Client: The target is a four-helix bundle protein from a Candidatus Woesearchaeota archaeon, and the binder is a nanobody.

Target sequence: MAQNYKQLRIWKRSFELALKVYKITAKFPKSEKYNLTAQIRRAATSISTNIAEGASRHTARDFIRFLHQSYGSLKEAENLLLLSKELKYLLVKDFQPLQKEIDEIARMIYRFIERIKG

Starting nanobody: QVQLVESGGGLVQAGDSLRLACAASGITDSDYIMGWFRQAPGKEREYIARIHTVLGFTYYADSVKGRYTISRDNAKNTAYLQMNSLKPEDTANYYCAAAVDDDDYLSDDMFKYWGQGTQVTVSS

Computed backbone of the complex, before any changes:
């Protein structure tokens, strides 16, 4: 049961978001490879990584701590994607779907926490 | 179409055990909460237990903690409520409910789907 994270929609949606982030940041200037690109990718992968690690814990309380970390990474990725749009590395038409997905994942994580909290 | 059907209610004596079942159909995601509520005559409905179908995390109200155990059989989409050491004050109509994550993230309703109820009567 502790390895069931792949069955969680919060994990699946977050993992797919990270894949999209890798695709979109591949177009960023080479000068950003070890800066903005690396930061966004780290934040994006951390979202699903924290969910997966938290799902291995034995209590809801422990999992909730990891879900809060995942939420923080989600907001970090959002902020850096917004910055990328303002720097013109990311077109508005490419940013808006990511923003919408981030908003939905944020709501899903919040409701998940509320549903497992005792 | 989501349907929840409770079974296993009946008349028992104080101290007896009883197992309720809640069979779910029409739920497309495996990632949801199965809950149990009860309502005694003249009282408000009481949230007594729940289980997360994937993670197995449980909650019990203080009124039943230690006497009731919730479990699940995911292959059958069924949650069970094992009720031990029953008391006359456990007499109630017992309802199962499901909290299913859907596209309406603005809804305040934690439990969207409800069964019809099954009566448990505990005589002294």
């Amino acid at each position: 049961m502790a390895q069931n994270y792949k069955q969680l929609r919060i994990w699946k949606r977050s993992f797919e978001l990270a894949l999209k982030v890798y695709k979109i940041t591949a177009k960023f200037p080479k000068s950003e490879k070890y800066n903005l690109t690396a930061q966004i990718r780290r934040a994006a992968t951390s979202i699903s990584t924290n969910i997966a690690e938290g799902a291995s814990r034995h209590t809801a309380r422990d999992f909730i701590r990891f879900l809060h970390q995942s939420y923080g990474s989600l907001k970090e990725a959002e902020n850096l994607l917004l910055l990328s749009k303002e720097l013109k590395y990311l077109l508005v038409k490419d940013f808006q779907p990511l923003q919408k997905e981030i908003d939905e994942i944020a709501r899903m994580i919040y409701r998940f926490i509320e549903r497992i909290k005792g | 179409q989501v349907q929840l059907v409770e079974s296993g209610g009946g008349l028992v004596q104080a101290g007896d055990s009883l197992r309720l079942a809640c069979a779910a159909s029409g739920i497309t995601d495996s990632d949801y909460i199965m809950g149990w509520f009860r309502q005694a005559p003249g009282k408000e409905r009481e949230y007594i237990a729940r289980i997360h179908t994937v993670l197995g995390f449980t909650y019990y109200a203080d009124s039943v903690k230690g006497r009731y155990t919730i479990s699940r059989d995911n292959a059958k989409n069924t949650a069970y409520l094992q009720m031990n050491s029953l008391k006359p004050e456990d007499t109630a109509n017992y309802y199962c409910a499901a909290a299913v994550d859907d596209d309406d993230y603005l809804s305040d309703d934690m439990f969207k789907y409800w069964g019809q109820g099954t009566q448990v009567t505990v005589s002294s």

Where is the site?

Consultant: It joins the target's N-terminal stretch, around Arg9, to the region near Phe63 and the C-terminal helix, around Arg115. Numbering runs sequentially along each chain, without an antibody scheme. All structures and binding changes here are computed, not measured. Each variant is compared with the parent, the best design so far.

Client: In the binder's CDR2, Val54 touches target Asn4, Gln7 and Leu8. What's the verdict on p.Val54Ile?

Consultant: Neutral: predicted binding is about unchanged, so the parent stays. Isoleucine keeps Gln7 and Leu8 but loses Asn4, including a backbone hydrogen bond. The extra carbon seems to buy nothing.

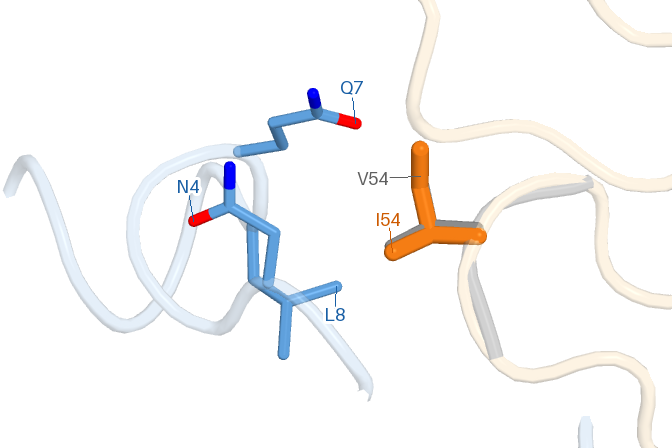
p.Val54Ile beside target Asn4, Gln7 and Leu8, with the old side chain gray, the new one orange and target residues blue. Dashes in these pictures mark polar contacts in a single prediction; the description keeps to bonds found in a majority of the models.

Client: Ile33, in CDR1, rests against target Arg115. Does p.Ile33Trp improve binding?

Consultant: Yes, predicted binding improves, and this becomes the parent. Tryptophan reaches Ile116 as well as Arg115, and its broad ring probably suits both the hydrocarbon and the flat guanidinium group. Binder Ser30, Asp31 and Tyr59 gain polar contacts, while Arg50 loses its hydrogen bond to target Lys117.

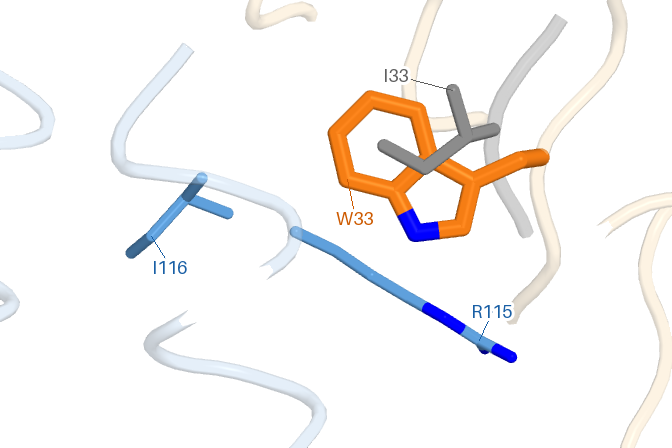
p.Ile33Trp with target Arg115 and Ile116.

Client: Binder Asp29 forms a salt bridge with target Arg9, Ser30 hydrogen-bonds to Gln7 and Lys12, and Asp104 grazes Arg111. With p.Asp29Tyr, p.Ser30Asp and p.Asp104Glu, is binding tightened or loosened?

Consultant: Tightened, by the look of the prediction, and all three carry forward. Tyr29 lies against Arg9, Asp30 against Gln7, and Glu104 skims Arg115. Binder Asp101 loses its salt bridge to Arg9 too. A ring against that arginine may outweigh the lost charge pairs, but no mutation can take sole credit.

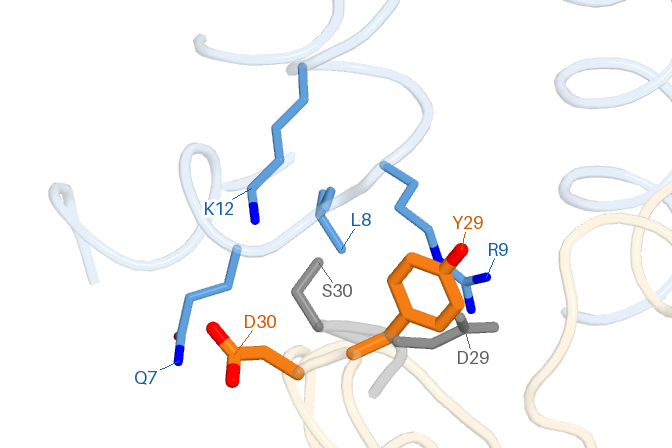
p.Ser30Asp and p.Asp29Tyr with target Gln7, Leu8, Arg9 and Lys12.

Client: Val54 now touches target Gln7 and Leu8, while CDR3's Leu106 and Ser107 brush Arg111. Where does a variant with p.Val54Met, p.Leu106Ala and p.Ser107Ala stand?

Consultant: Far behind the parent in predicted binding. Methionine adds Asn4, and neither alanine holds a steady target contact. Such small changes don't explain the drop; perhaps the replaced CDR3 residues help shape their loop.

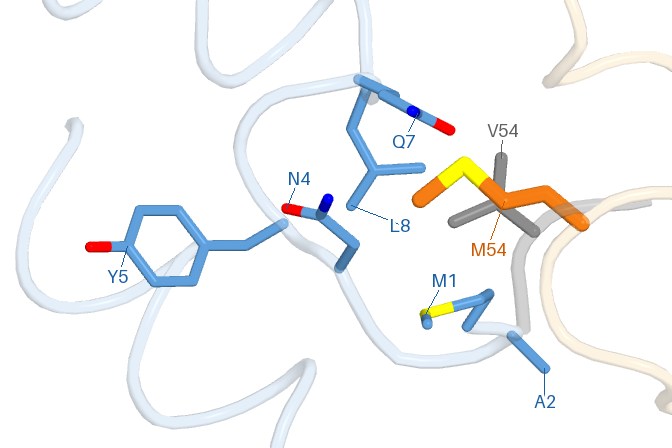
p.Val54Met with target Asn4, Gln7 and Leu8.

Client: Binder Asp31 touches target Leu8 and holds Arg9 through hydrogen bonds and a salt bridge. Phe57 contacts Thr59, Ala60, Phe63 and Ile116, and Leu106 brushes Arg111. Would p.Asp31Tyr, p.Phe57Val and p.Leu106Tyr change binding?

Consultant: Yes, it is predicted to be much weaker, and no reliable pose emerges. Removing both a charged anchor and a large hydrophobic ring could explain that, though the mutations can't be separated.

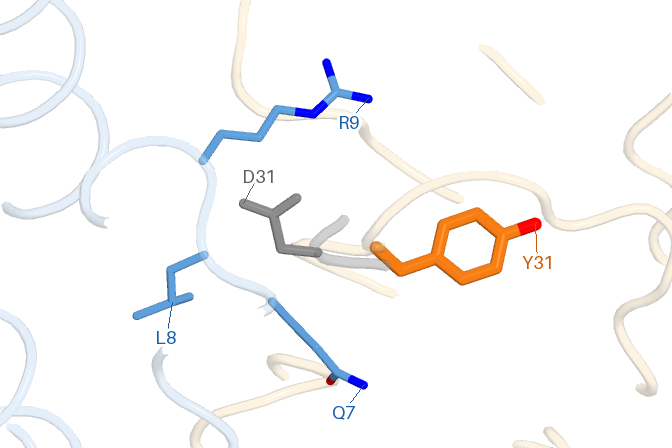
p.Asp31Tyr with target Gln7, Leu8 and Arg9.

Client: The backbone of Val100, in CDR3, hydrogen-bonds to target Arg9. Is the p.Val100Leu variant a stronger binder?

Consultant: Yes, stronger in the prediction, making it the new parent. Leucine keeps that bond, while binder Asp101 gains a backbone hydrogen bond to target Arg111 and Asp103 gains a salt bridge to it. The benefit looks indirect: leucine may settle the loop so that its acidic neighbours meet the arginine.

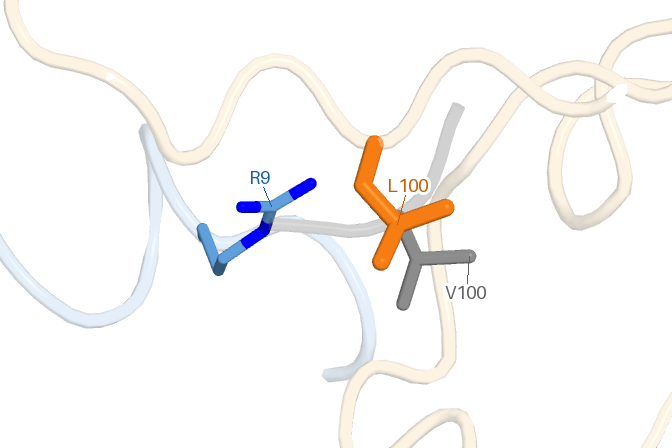
p.Val100Leu with target Arg9.

Client: Binder Asp31 grips target Arg9, Val54 touches Asn4, Gln7 and Leu8, and Phe57 sits against the patch around Phe63. What's the verdict on p.Asp31Tyr, p.Val54Gln and p.Phe57Thr?

Consultant: Strongly unfavourable for predicted binding, with no trustworthy pose. Again Asp31 and Phe57 go together, so either may be responsible, and polar replacements at 54 and 57 probably suit the greasy surface poorly.

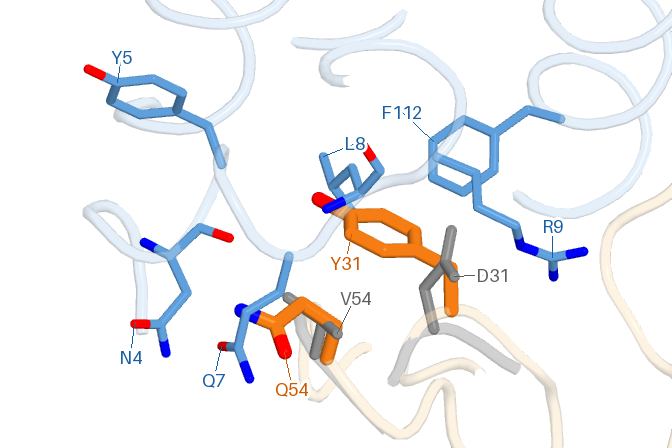
p.Asp31Tyr and p.Val54Gln laid onto the earlier design's pose, with target Asn4, Gln7, Leu8 and Arg9.

Client: Binder Tyr29 lies against target Arg9. Does p.Tyr29Phe improve on the parent?

Consultant: No, predicted binding declines sharply. Phenylalanine still meets Arg9, but binder Asp30 loses Gln7 and Tyr59 loses Ile116. The missing hydroxyl may affect how the whole nanobody sits, although no direct contact of it accounts for this.

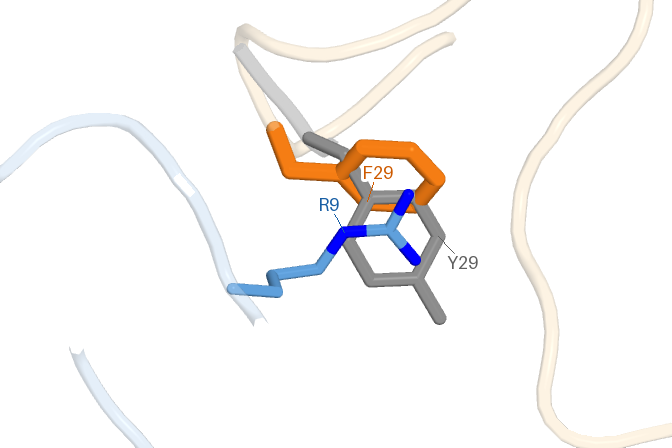
p.Tyr29Phe with target Arg9.

Client: Binder Tyr29 and the Leu100 backbone meet target Arg9, and Asp30 touches Gln7. Do p.Tyr29Leu, p.Asp30Gly and p.Leu100Asp tighten or loosen binding?

Consultant: They loosen it greatly, going by the prediction. Leu29 keeps Arg9, Gly30 hardly reaches Gln7, and the Asp100 backbone bonds to Arg115 instead. Binder Asp101 and Asp103 lose their salt bridges to Arg111, suggesting a shifted CDR3, though losing tyrosine could matter too.

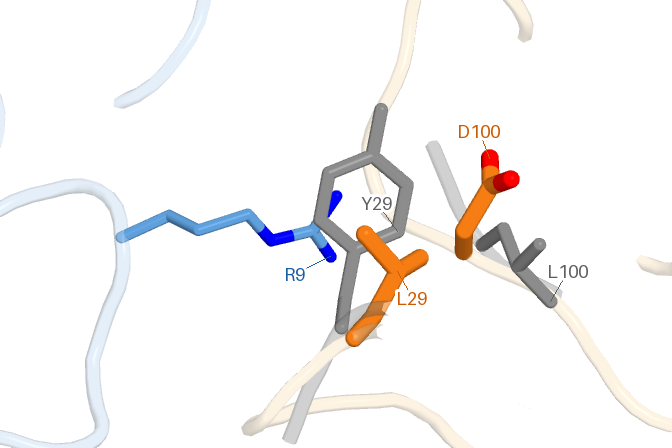
p.Leu100Asp and p.Tyr29Leu with target Arg9.

Client: Tyr59, in CDR2, contacts target Ile116 and Gly118 and hydrogen-bonds to the Ile116 backbone. Where does p.Tyr59Arg stand?

Consultant: Far behind the parent, as modelled. Arginine keeps the hydrogen bond but loses the packing. The ring's fit probably matters, and added positive charge may be unwelcome near this basic helix.

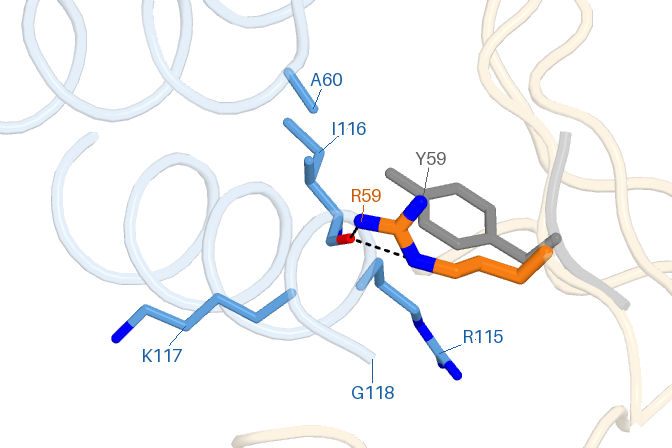
p.Tyr59Arg with target Arg115, Ile116, Lys117 and Gly118.

Client: Binder Asp30 touches target Gln7, Leu55 nestles against Leu8, Phe63 and Phe112, and Tyr59 holds Ile116 and Gly118. Would p.Asp30Ser, p.Leu55Ile and p.Tyr59Trp bind any differently?

Consultant: Yes, far more weakly in the prediction. Ser30 only grazes Gln7, and Ile55 keeps leucine's partners. Trp59 loses Ile116, hydrogen bond included, and scarcely reaches Gly118. That suggests just any ring won't do at 59, but isoleucine's different branching could also hurt.

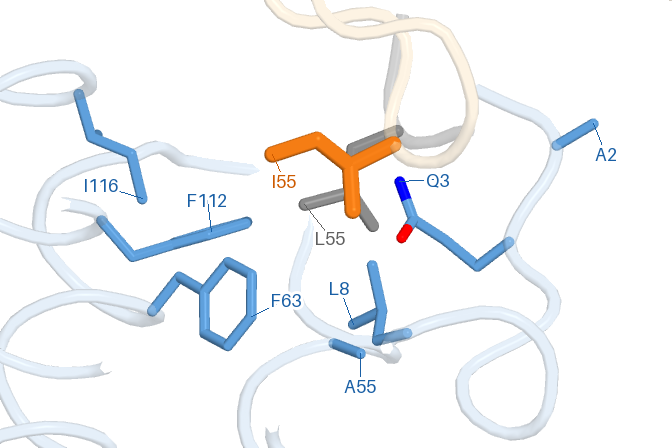
p.Leu55Ile with target Leu8, Phe63 and Phe112.

Client: Binder Asp101 forms salt bridges with target Arg111 and Arg115, and also meets Arg111 through packing and a backbone hydrogen bond. Is p.Asp101Glu a stronger binder?

Consultant: No, it is predicted to be weaker. Glutamate keeps the salt bridges, but loses the backbone bond and leans on Arg115 instead of Arg111. Side-chain length apparently matters as well as charge.

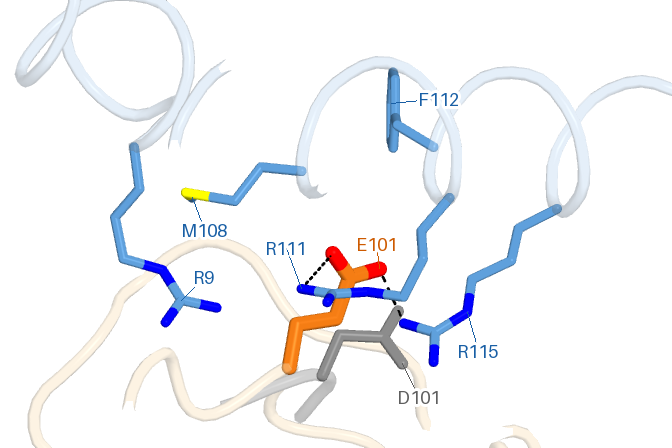
p.Asp101Glu with target Arg111, Phe112 and Arg115.

Client: Starting from that same aspartate, paired with target Arg111 and Arg115, what's the verdict on p.Asp101Tyr?

Consultant: Very unfavourable, with much weaker predicted binding. Tyrosine touches Arg9, Met108, Phe112 and Arg115, but cannot form salt bridges. Binder Asp102 picks up Arg9, while Leu100 loses its bond to Arg9 and Asp103 its salt bridge to Arg111. Broader packing seems a poor substitute for a well-placed acid.

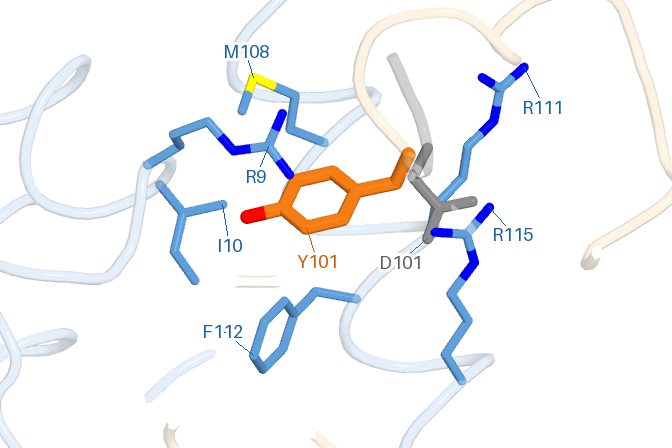
p.Asp101Tyr with target Arg9, Met108, Arg111, Phe112 and Arg115.

Client: Binder Asp30 rests on target Gln7. Does p.Asp30Ser alone improve binding?

Consultant: No, predicted binding is on a par, and the parent keeps aspartate. Serine makes only a glancing contact with Gln7, so that contact seems to matter little. This points to p.Leu55Ile or p.Tyr59Trp as the cause of the earlier combined loss.

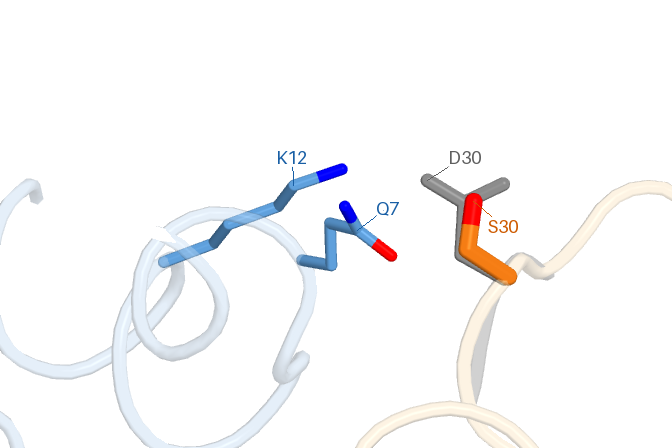
p.Asp30Ser with target Gln7 and Lys12.

Client: Binder Phe57 covers the target patch around Phe63, Asp101 pairs with Arg111 and Arg115, and Asp103 with Arg111. With p.Phe57Gly, p.Asp101Tyr and p.Asp103Thr, is binding tightened or loosened?

Consultant: Much loosened, it appears, and the prediction settles on no dependable pose. Tyrosine at 101 is already costly alone, and removing the ring and another acid plausibly compounds the damage.

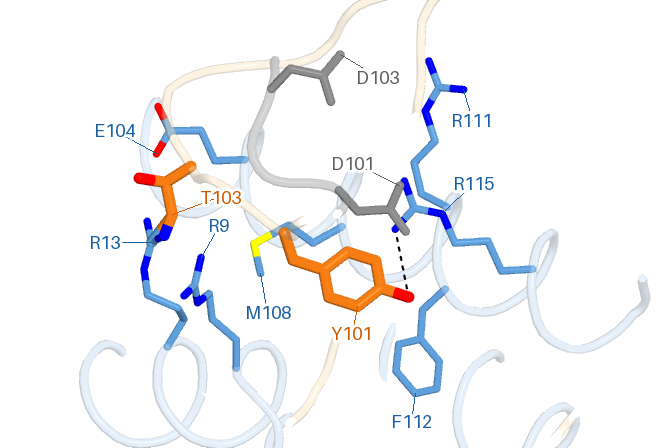
p.Asp101Tyr and p.Asp103Thr with target Arg9, Arg111 and Arg115.

Client: Binder Arg50 hydrogen-bonds to the backbone of target Arg115, while Tyr29 and Leu100 meet Arg9. Where do p.Tyr29Val, p.Arg50Gln and p.Leu100Ile leave the design?

Consultant: Far behind the parent in computed binding. Val29 still touches Arg9, but Gln50 and Ile100 lose their hydrogen bonds, and binder Asp103 loses its salt bridge to Arg111. Glutamine may be too short, and isoleucine branches near the backbone like the original valine, but the blame can't be divided.

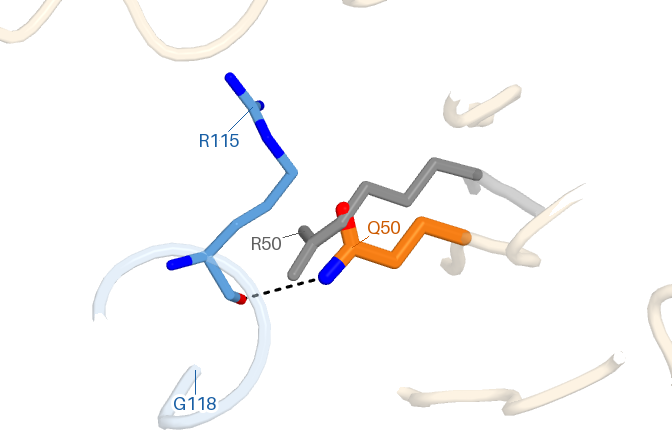
p.Arg50Gln with target Arg115 and Gly118.

Client: Binder Phe57 contacts target Thr59, Ala60, Phe63 and Ile116. Asp102 skims Arg9 and Arg111, and Asp103 pairs with Arg111. Would p.Phe57Met, p.Asp102Trp and p.Asp103Gln alter binding?

Consultant: Yes, the prediction is for weaker binding. Methionine keeps all but Thr59, and tryptophan spreads over target Glu104, Arg107, Met108 and Arg111. However, Gln103 makes no lasting contact and binder Asp101 lets go of Arg111. The new packing probably fails to repay those lost salt bridges.

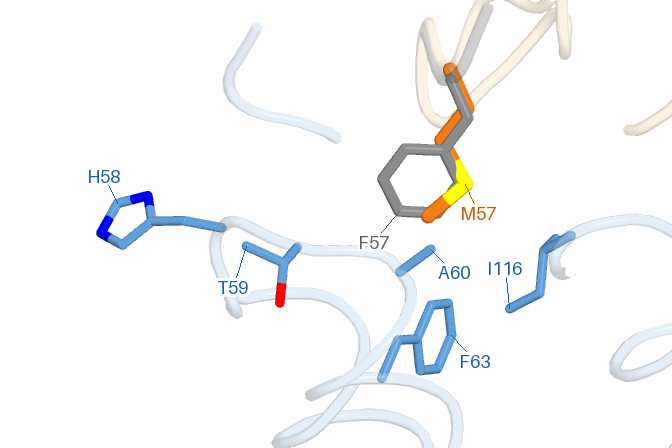
p.Phe57Met with target Thr59, Ala60, Phe63 and Ile116.

Client: Binder Tyr29 lies on target Arg9, Phe57 covers the Phe63 patch, and Asp102 skims Arg9 and Arg111. Do p.Tyr29Ala, p.Phe57Leu and p.Asp102Glu make a stronger binder?

Consultant: No, a far weaker one in the prediction. Ala29 still touches Arg9 and Glu102 gains a salt bridge to it, but Leu57 loses Thr59 and Phe63, and binder Asp101 again releases Arg111. The new charge pair seems too little to offset that and the missing rings.

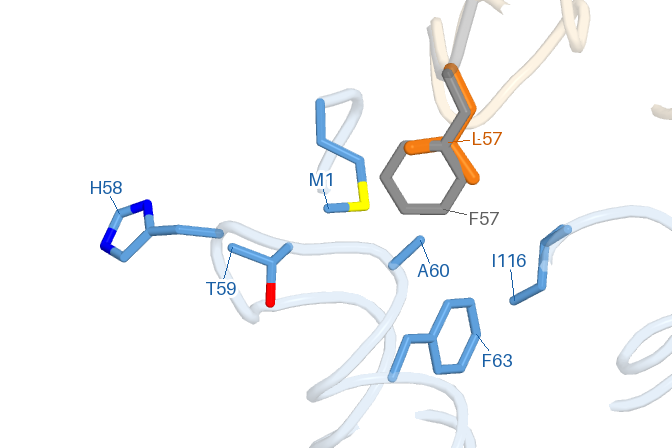
p.Phe57Leu with target Thr59, Ala60, Phe63 and Ile116.

Client: Which design is best overall?

Consultant: The one carrying p.Asp29Tyr, p.Ser30Asp, p.Ile33Trp, p.Val100Leu and p.Asp104Glu. It is predicted to bind far better than the starting nanobody, with a confidently modelled interface.

Its sequence: QVQLVESGGGLVQAGDSLRLACAASGITYDDYWMGWFRQAPGKEREYIARIHTVLGFTYYADSVKGRYTISRDNAKNTAYLQMNSLKPEDTANYYCAAALDDDEYLSDDMFKYWGQGTQVTVSS

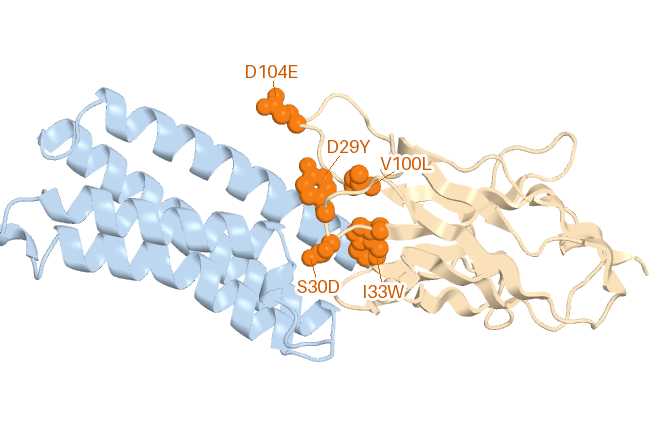
The whole final complex, with the target pale blue, the binder pale orange and side chains that differ from the start as orange spheres.

Client: What does this target want from a binder?

Consultant: The predictions favor well-placed acids and rings against its arginines, alongside hydrophobic packing. For target Arg9, that means binder Tyr29, hydroxyl included, and probably Asp31. For Arg111 and Arg115, it means a short acid at 101, apparently supported by Asp103 and positioned by Leu100. Trp33 and Tyr59 cover the target's C-terminal end around Ile116.

Binder Leu55 and Phe57 fill the hydrophobic surface of target Leu8, Phe63, Phe112 and Ile116, and Arg50 holds the Arg115 backbone. These three look worth keeping, though like Asp31 and Asp103 they change only in combination. Position 30 tolerates serine and position 54 isoleucine. Binder Glu104 sits near the target's own Glu104, so its charge is no clear asset.

The predictions argue against shrinking the rings at 29 and 57, putting arginine at 59, lengthening or neutralising Asp101, and adding contacts that cost CDR3 its hold on target Arg111.